Client: My target is the mRNA interferase MazF from Fastidiosibacteraceae: MIKYLKNSGVYLANLNPNKGSEIGKKRPVIVLTHQSFLDNDISPIFICPLSTQSYDKNQILHVKITERDYLQQDSFALPEQCRSISMTRLEPTLITSITDKERQEIFSKLDLLIGFKENITNF

My starting nanobody is: QVQLVESVGGLVQPGDSLRLSCAASGPTSRKYLMAWFRQVPGKEREFVSHIAPDGRAVYADSVEGRFTISRDSAKRTVYLQMNTLAPEDTAAYYCAAVGLRASASDGDWDAYSWGQGTLVTVSS

In silico complex, binder last:
């Protein structure tokens, strides 16, 4: 079950315990780890959590993920909350997959956050 | 949200078969992945099988080849056919519907609507 994780797949994760400004709770996460690592059961995996809220200081980073498949509520990907987690935190059921456009937008926000593309830092 | 009612389980002998059913009621505007889980007292609830609206089924290794999940969309019912039952299959079986939504504004997300469970006992 878990050995069939999909890049761009959305799964329910238990992000407890958390500390400070780290987002916790049970919530959907997007698996961003490249498929070749997932296929070889390499852990931890890199994820982007979803939240129903986007009205904080970080909203410019957030990417809307509309409801689809078993994701029954519009939400926002939070690139500033991306982290590596053990795959044992995931419930194994694939809820949905994000589109290539959504994935590219998340990566663009991550590039901005870490300063990878120097031209972006002149916003 | 969706309400789930399992059929009555039972006491059976090793090698016997048993069929569980789970009837869903409530909101019909959404498609749900339907699942069976089981729980032995003192252990965590474990995945048994799930079936997508399109009929694609997945099984835990421990039951693959012996159990079959199916659904009847017209009756909004999911079934678990359990063949070649063994004492290790003794558990409370729970029906579940999978659909992620937040329980409150950015509260915990609920993945499952659960039935009340039904006991299956395979005598030793």
């Amino acid at each position: 079950m878990i050995k069939y994780l999909k890049n761009s797949g959305v799964y329910l994760a238990n992000l407890n315990p958390n500390k400070g400004s780290e987002i916790g709770k049970k919530r959907p996460v997007i698996v961003l780890t490249h498929q070749s690592f997932l296929d070889n059961d390499i852990s931890p995996i890199f994820i982007c959590p979803l939240s129903t809220q986007s009205y904080d200081k970080n909203q410019i980073l957030h990417v809307k993920i509309t409801e689809r498949d078993y994701l029954q509520q519009d939400s926002f990907a939070l690139p500033e909350q991306c982290r590596s987690i053990s795959m044992t935190r995931l419930e194994p059921t694939l809820i949905t997959s994000i589109t290539d456009k959504e994935r590219q937008e998340i990566f663009s926000k991550l590039d901005l956050l870490i300063g990878f593309k120097e031209n972006i830092t002149n916003f | 949200q969706v309400q789930l009612v399992e059929s009555v389980g039972g006491l059976v002998q090793p090698g016997d078969s048993l069929r569980l059913s789970c009837a869903a009621s409530g909101p019909t505007s959404r498609k749900y992945l339907m699942a069976w889980f089981r729980q032995v007292p003192g252990k965590e609830r474990e995945f048994v099988s799930h079936i997508a609206p399109d009929g694609r089924a997945v099984y835990a290794d421990s039951v693959e080849g012996r159990f079959t999940i199916s659904r009847d969309s017209a009756k909004r019912t999911v079934y678990l056919q359990m063949n070649t039952l063994a004492p290790e299959d003794t558990a409370a079986y729970y029906c579940a519907a999978v659909g992620l939504r937040a329980s409150a504004s950015d509260g915990d997300w609920d993945a499952y609507s659960w039935g009340q469970g039904t006991l299956v006992t395979v005598s030793s």

Where does it sit?

Consultant: On a patch of strands and loops. Numbering each chain sequentially, binder L100 in CDR3 rests against target L12, P28 and I95, while binder D106 and W109 lie around target R27 and T52. CDR1 and CDR2 meet target Y70. All structures and outcomes here are computed predictions, untested by experiment.

Client: After G99D/D108E, does the nanobody bind more or less avidly?

Consultant: Less avidly, the predictions suggest. In CDR3, G99 grazes target Y70 and Q72, and D108 hydrogen-bonds to the target's K26 backbone. The variant cannot be placed reliably, so the cause is unclear. The starting design remains our baseline.

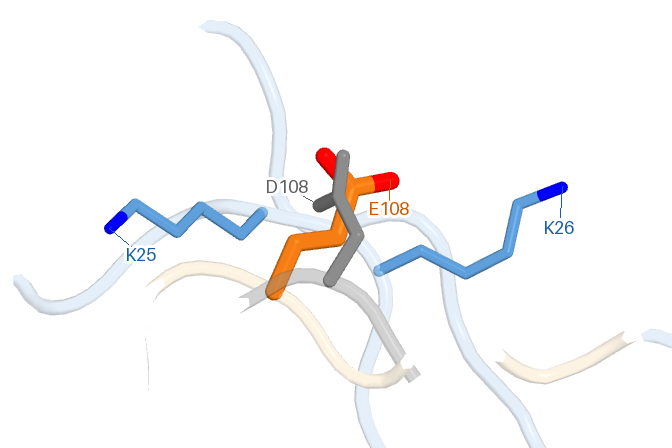
D108E near target K25 and K26, with the old side chain gray, the new one orange and target residues blue. Here and below, any dashes link polar atoms that lie close in one sampled model; the description keeps to bonds found in a majority of the models.

Client: Can I order R30T/R101L/D106N without worrying about losing binding?

Consultant: No, predicted binding drops. Binder R30 hydrogen-bonds to the target's Q72 backbone, binder R101 makes only glancing contact, and binder D106 forms a salt bridge with target R27. Neutral asparagine would forfeit that bridge, but no dependable pose confirms this.

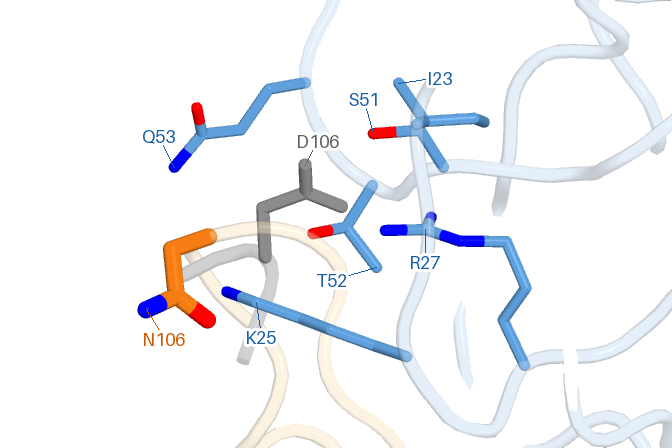
D106N beside target R27, S51 and T52.

Client: Is binding diminished in the V58Y/R101S variant?

Consultant: Yes, it is predicted to be. V58 in CDR2 has no steady contact, and binder R101 only brushes target Q72 and Q73. Those contacts don't explain the loss, and the new pose is uncertain.

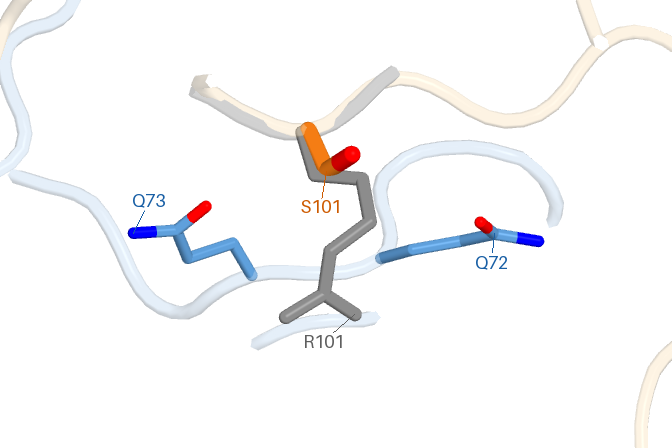
R101S beside target Q72 and Q73.

Client: Does L100M/W109E bind more or less avidly?

Consultant: Less avidly in the model, with no settled pose. Binder L100 occupies a hydrophobic patch, and binder W109 lies across target residues including P28 and L71. Charged glutamate is probably a poor substitute for that ring, though methionine may contribute.

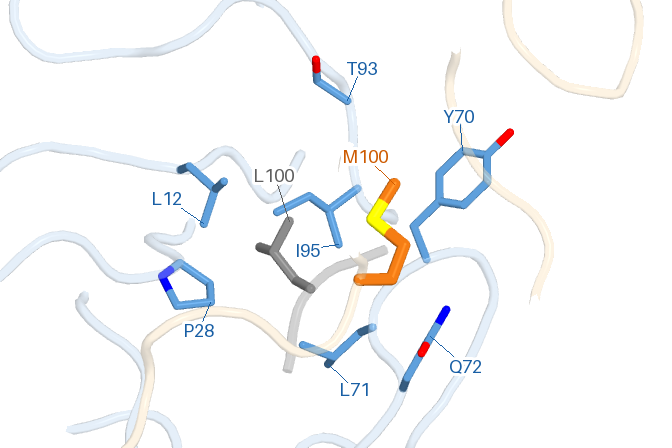
L100M among target L12, P28 and I95.

Client: Can I order R30W/W109G without losing binding?

Consultant: No, binding is expected to fall. Glycine removes the broad CDR3 ring, while the CDR1 edit replaces the arginine bonded to target Q72. Either could matter, and the new contacts are unresolved.

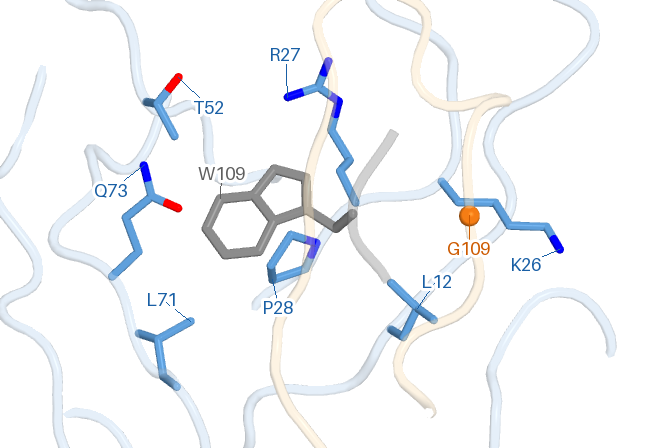
W109G laid onto the earlier pose, near target K26, R27 and P28.

Client: Is binding diminished with P53F/G99S?

Consultant: No, predicted binding is about the same. In CDR2, P53 packs against target Y70, whereas F53 bonds to it through the binder backbone. Binder S99 stays as peripheral as glycine, and binder Y112 gains contact with target E91. The baseline stands.

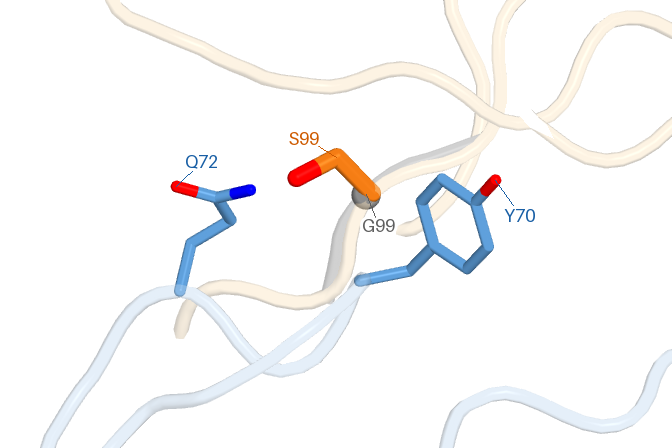
G99S beside target Y70 and Q72.

Client: After L100W/S105A, is binding stronger or weaker?

Consultant: Weaker, by prediction, and the pose is unreliable. Tryptophan may be too bulky for leucine's place against target L12, P28 and I95. Alanine also removes the hydroxyl through which binder S105 bonds to target Q53.

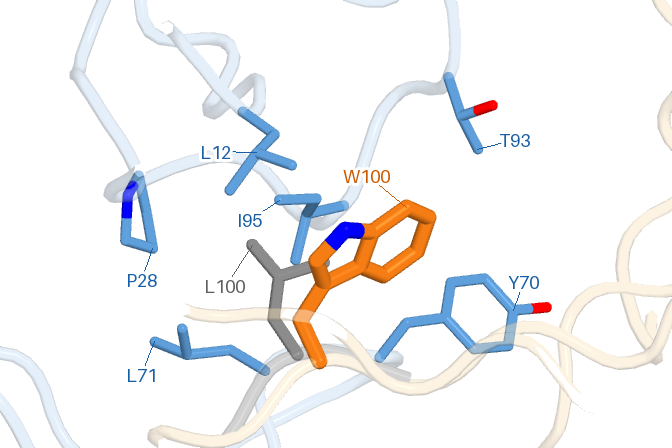
L100W among target L12, P28 and I95.

Client: Can I order L33Y/D108K and keep binding?

Consultant: No, expect a drop. L33 in CDR1 nestles against target Y70 and T93, where tyrosine might crowd. Lysine reverses the charge of binder D108, which bonds to the target's K26 backbone. Without a trustworthy pose, neither can be singled out.

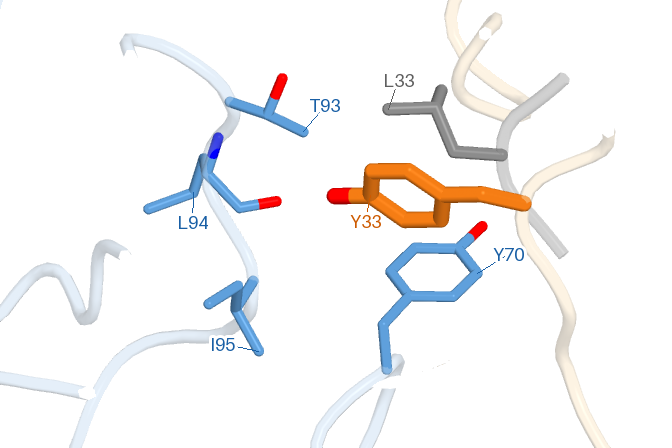
L33Y beside target Y70 and T93.

Client: Is binding diminished in R30F/R101Q?

Consultant: Yes, in the predictions, which give no clear placement. Phenylalanine cannot supply binder R30's hydrogen bond to target Q72. That may matter, though binder R101 changes too.

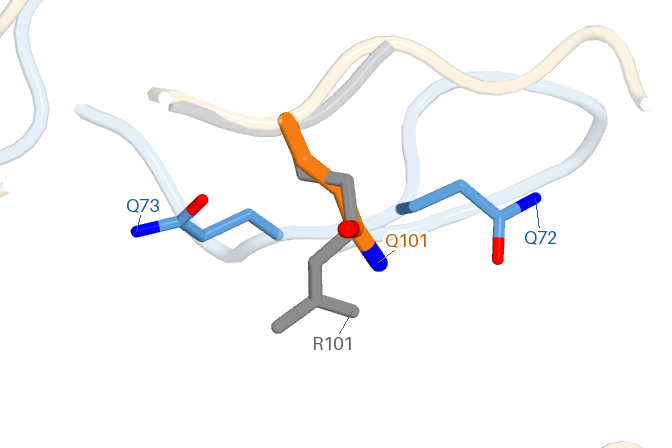
R101Q beside target Q72 and Q73.

Client: Does P53Y/A104S bind more or less avidly?

Consultant: More avidly, the model suggests, so it becomes the baseline. Binder Y53 keeps the packing against target Y70, bonds to it through its backbone, and hydrogen-bonds to target D69, as phenylalanine's ring could not. The binder's K31 backbone also bonds to target Q72. Position 104 in CDR3 has no steady contact either way, making tyrosine the likelier contributor.

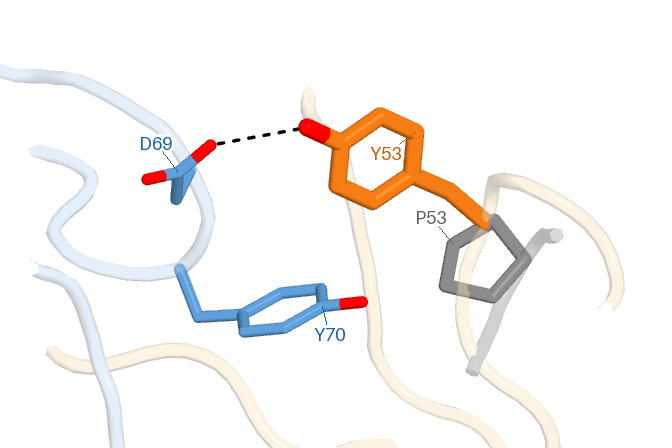
P53Y beside target D69 and Y70.

Client: Can I order K31R/Y53N/R101S without losing binding?

Consultant: No, computed binding drops. Binder N53 keeps only the backbone bond to target Y70, and binder S101 loses the bond arginine makes to target Q72 in this baseline. The pose shifts, shedding CDR3 bonds to target K25 and K26. A new salt bridge from binder R31 to target D69 apparently doesn't compensate.

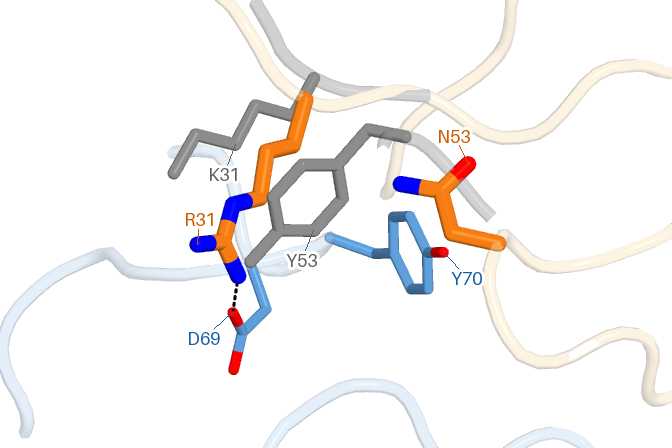
K31R/Y53N beside target D69 and Y70.

Client: Is binding diminished with D106Y/Y112L?

Consultant: No, it is predicted to hold about steady, and the baseline stays. Binder D106, by now making just a backbone bond to target K25, becomes a ring that packs against target R27, P28, S51 and T52 and bonds to S75. Binder position 112 remains marginal. The shifted pose loses bonds to target K26, perhaps offsetting the gains.

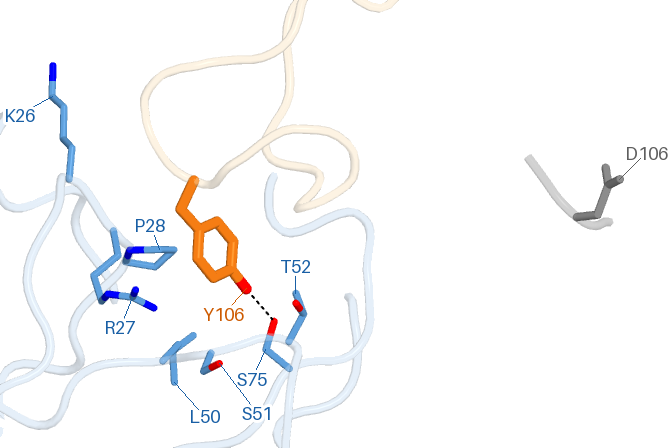
D106Y near target R27, P28 and S75, with the old binder laid onto the new pose.

Client: After R56V/W109Y, is binding more or less avid?

Consultant: Far more avid by prediction, making this the baseline. In CDR2, V56 packs against target P92, where arginine had no steady contact. Binder Y109 leaves tryptophan's site around target R27 to touch target L12 and hydrogen-bond to E91, suiting a ring with a hydroxyl. As the pose shifts, CDR1 gives up contacts with target Q72, and its K31 forms a salt bridge with target D69. Neither edit earns sole credit.

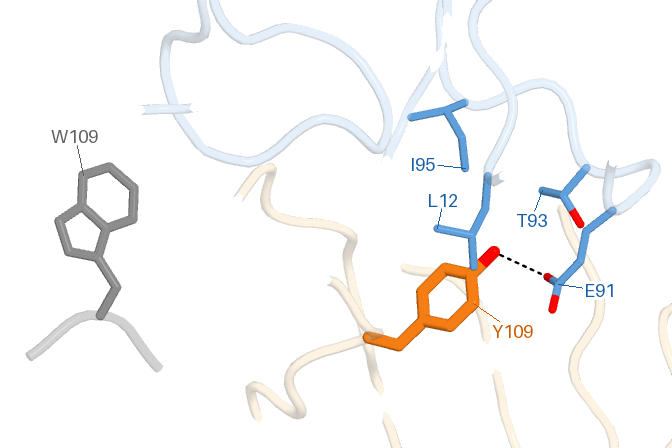
W109Y near target L12 and E91, with the old binder laid onto the new pose.

Client: Can I order Y53N/D108G without worrying?

Consultant: Yes, binding is expected to improve, and both edits carry forward. Here binder position 53 holds target Y70 only through its backbone, so the ring may be dispensable, unlike when Y53N last appeared. Binder position 108 has no steady contact before or after, but glycine might let the loop adjust: binder D106 gains a bond to the target's K26 backbone.

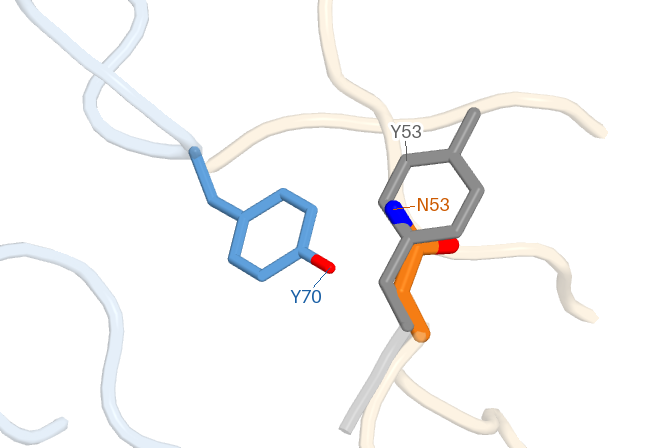
Y53N beside target Y70.

Client: Is binding diminished in K31R/L100V/G107P?

Consultant: No, modelled binding is enhanced, and this becomes the baseline. Binder R31 exchanges lysine's salt bridge for hydrogen bonds to the target's D69 and L71 backbones, and packs against target R68. Binder V100 preserves leucine's contacts. In CDR3, P107 trades glycine's backbone bond with target K26 for packing against target K25 and R27, possibly stiffening the loop. Their contributions cannot be separated.

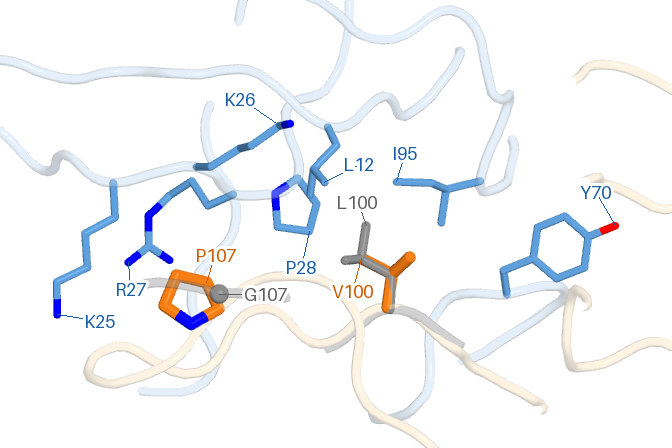
L100V/G107P near target L12, K25, R27, P28 and I95.

Client: Does R30K/L33N bind more or less avidly?

Consultant: Far less avidly, the predictions say. Binder K30 gains a bond to the target's Q72 backbone, where arginine only skimmed target Y70, and binder N33 still touches Y70. However, binder R31 loses its backbone partners and its contact with target R68, despite gaining a salt bridge to D69. That rearrangement, or a polar amide replacing leucine against a ring, may be responsible.

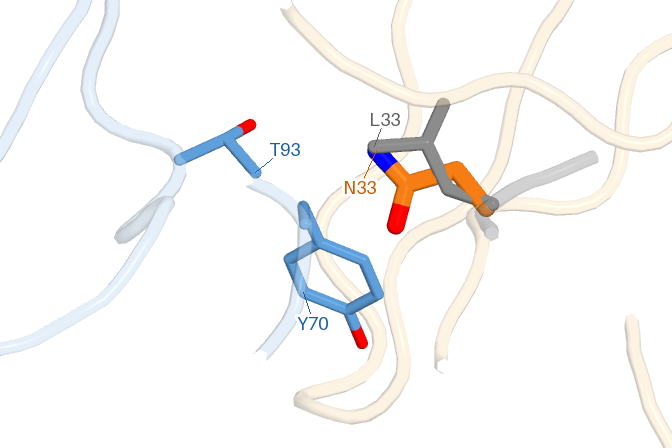
L33N beside target Y70 and T93.

Client: Can I order Y32E/S104G without losing binding?

Consultant: No, predicted binding drops. Position 32 in CDR1 hardly reaches target Y70 either way. Binder S104 now bonds to target Q53 and, through its backbone, to target K25 and R27; glycine keeps only the R27 bond. Losing serine plausibly hurts, though binder R31 also loses contacts.

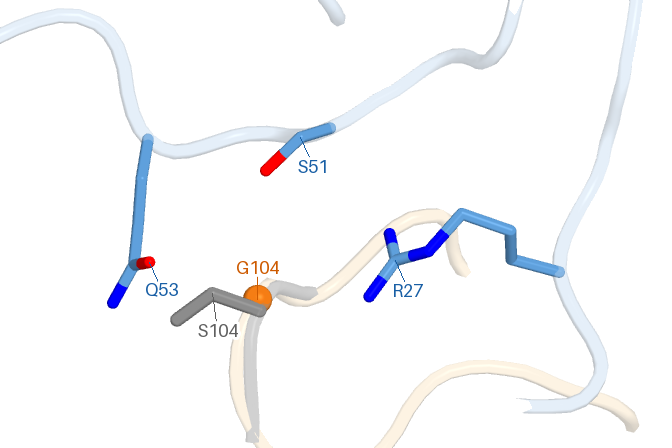
S104G beside target R27, S51 and Q53.

Client: Which design is best overall?

Consultant: The one carrying K31R/P53N/R56V/L100V/A104S/G107P/D108G/W109Y. It is predicted to bind far better than the start, with a confidently modelled interface: QVQLVESVGGLVQPGDSLRLSCAASGPTSRRYLMAWFRQVPGKEREFVSHIANDGVAVYADSVEGRFTISRDSAKRTVYLQMNTLAPEDTAAYYCAAVGVRASSSDPGYDAYSWGQGTLVTVSS

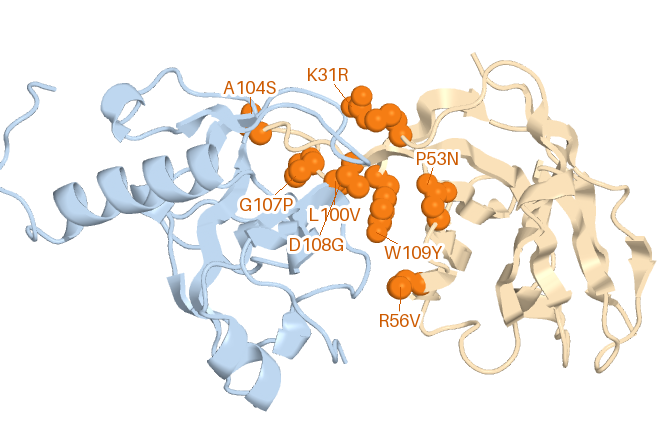
The final complex, with the target pale blue, the binder pale orange and changed side chains as orange spheres.

Client: What does this target want from a binder?

Consultant: The predictions favor a modest aliphatic side chain at binder 100 against target L12, P28 and I95, with its backbone bonded to target Y70 and Q72. Elsewhere in CDR3, they favor small A102 against the target's T52 backbone, serine at 104 for target Q53, proline at 107 against target K25 and R27, and tyrosine at 109 for target L12 and E91. Binder D110 and Y112 hold target Q72.

In the other loops, they favor arginine at 31 for the backbone around target D69, leucine at 33 and asparagine at 53 against target Y70, and valines at 56 and 58 against target P92.

They disfavor variants with tryptophan at binder 100, glycine or glutamate at 109, tyrosine or asparagine at 33, or glycine at 104, and every variant replacing binder R30 fares worse. Since the edits always come in groups, each single-position preference remains an inference.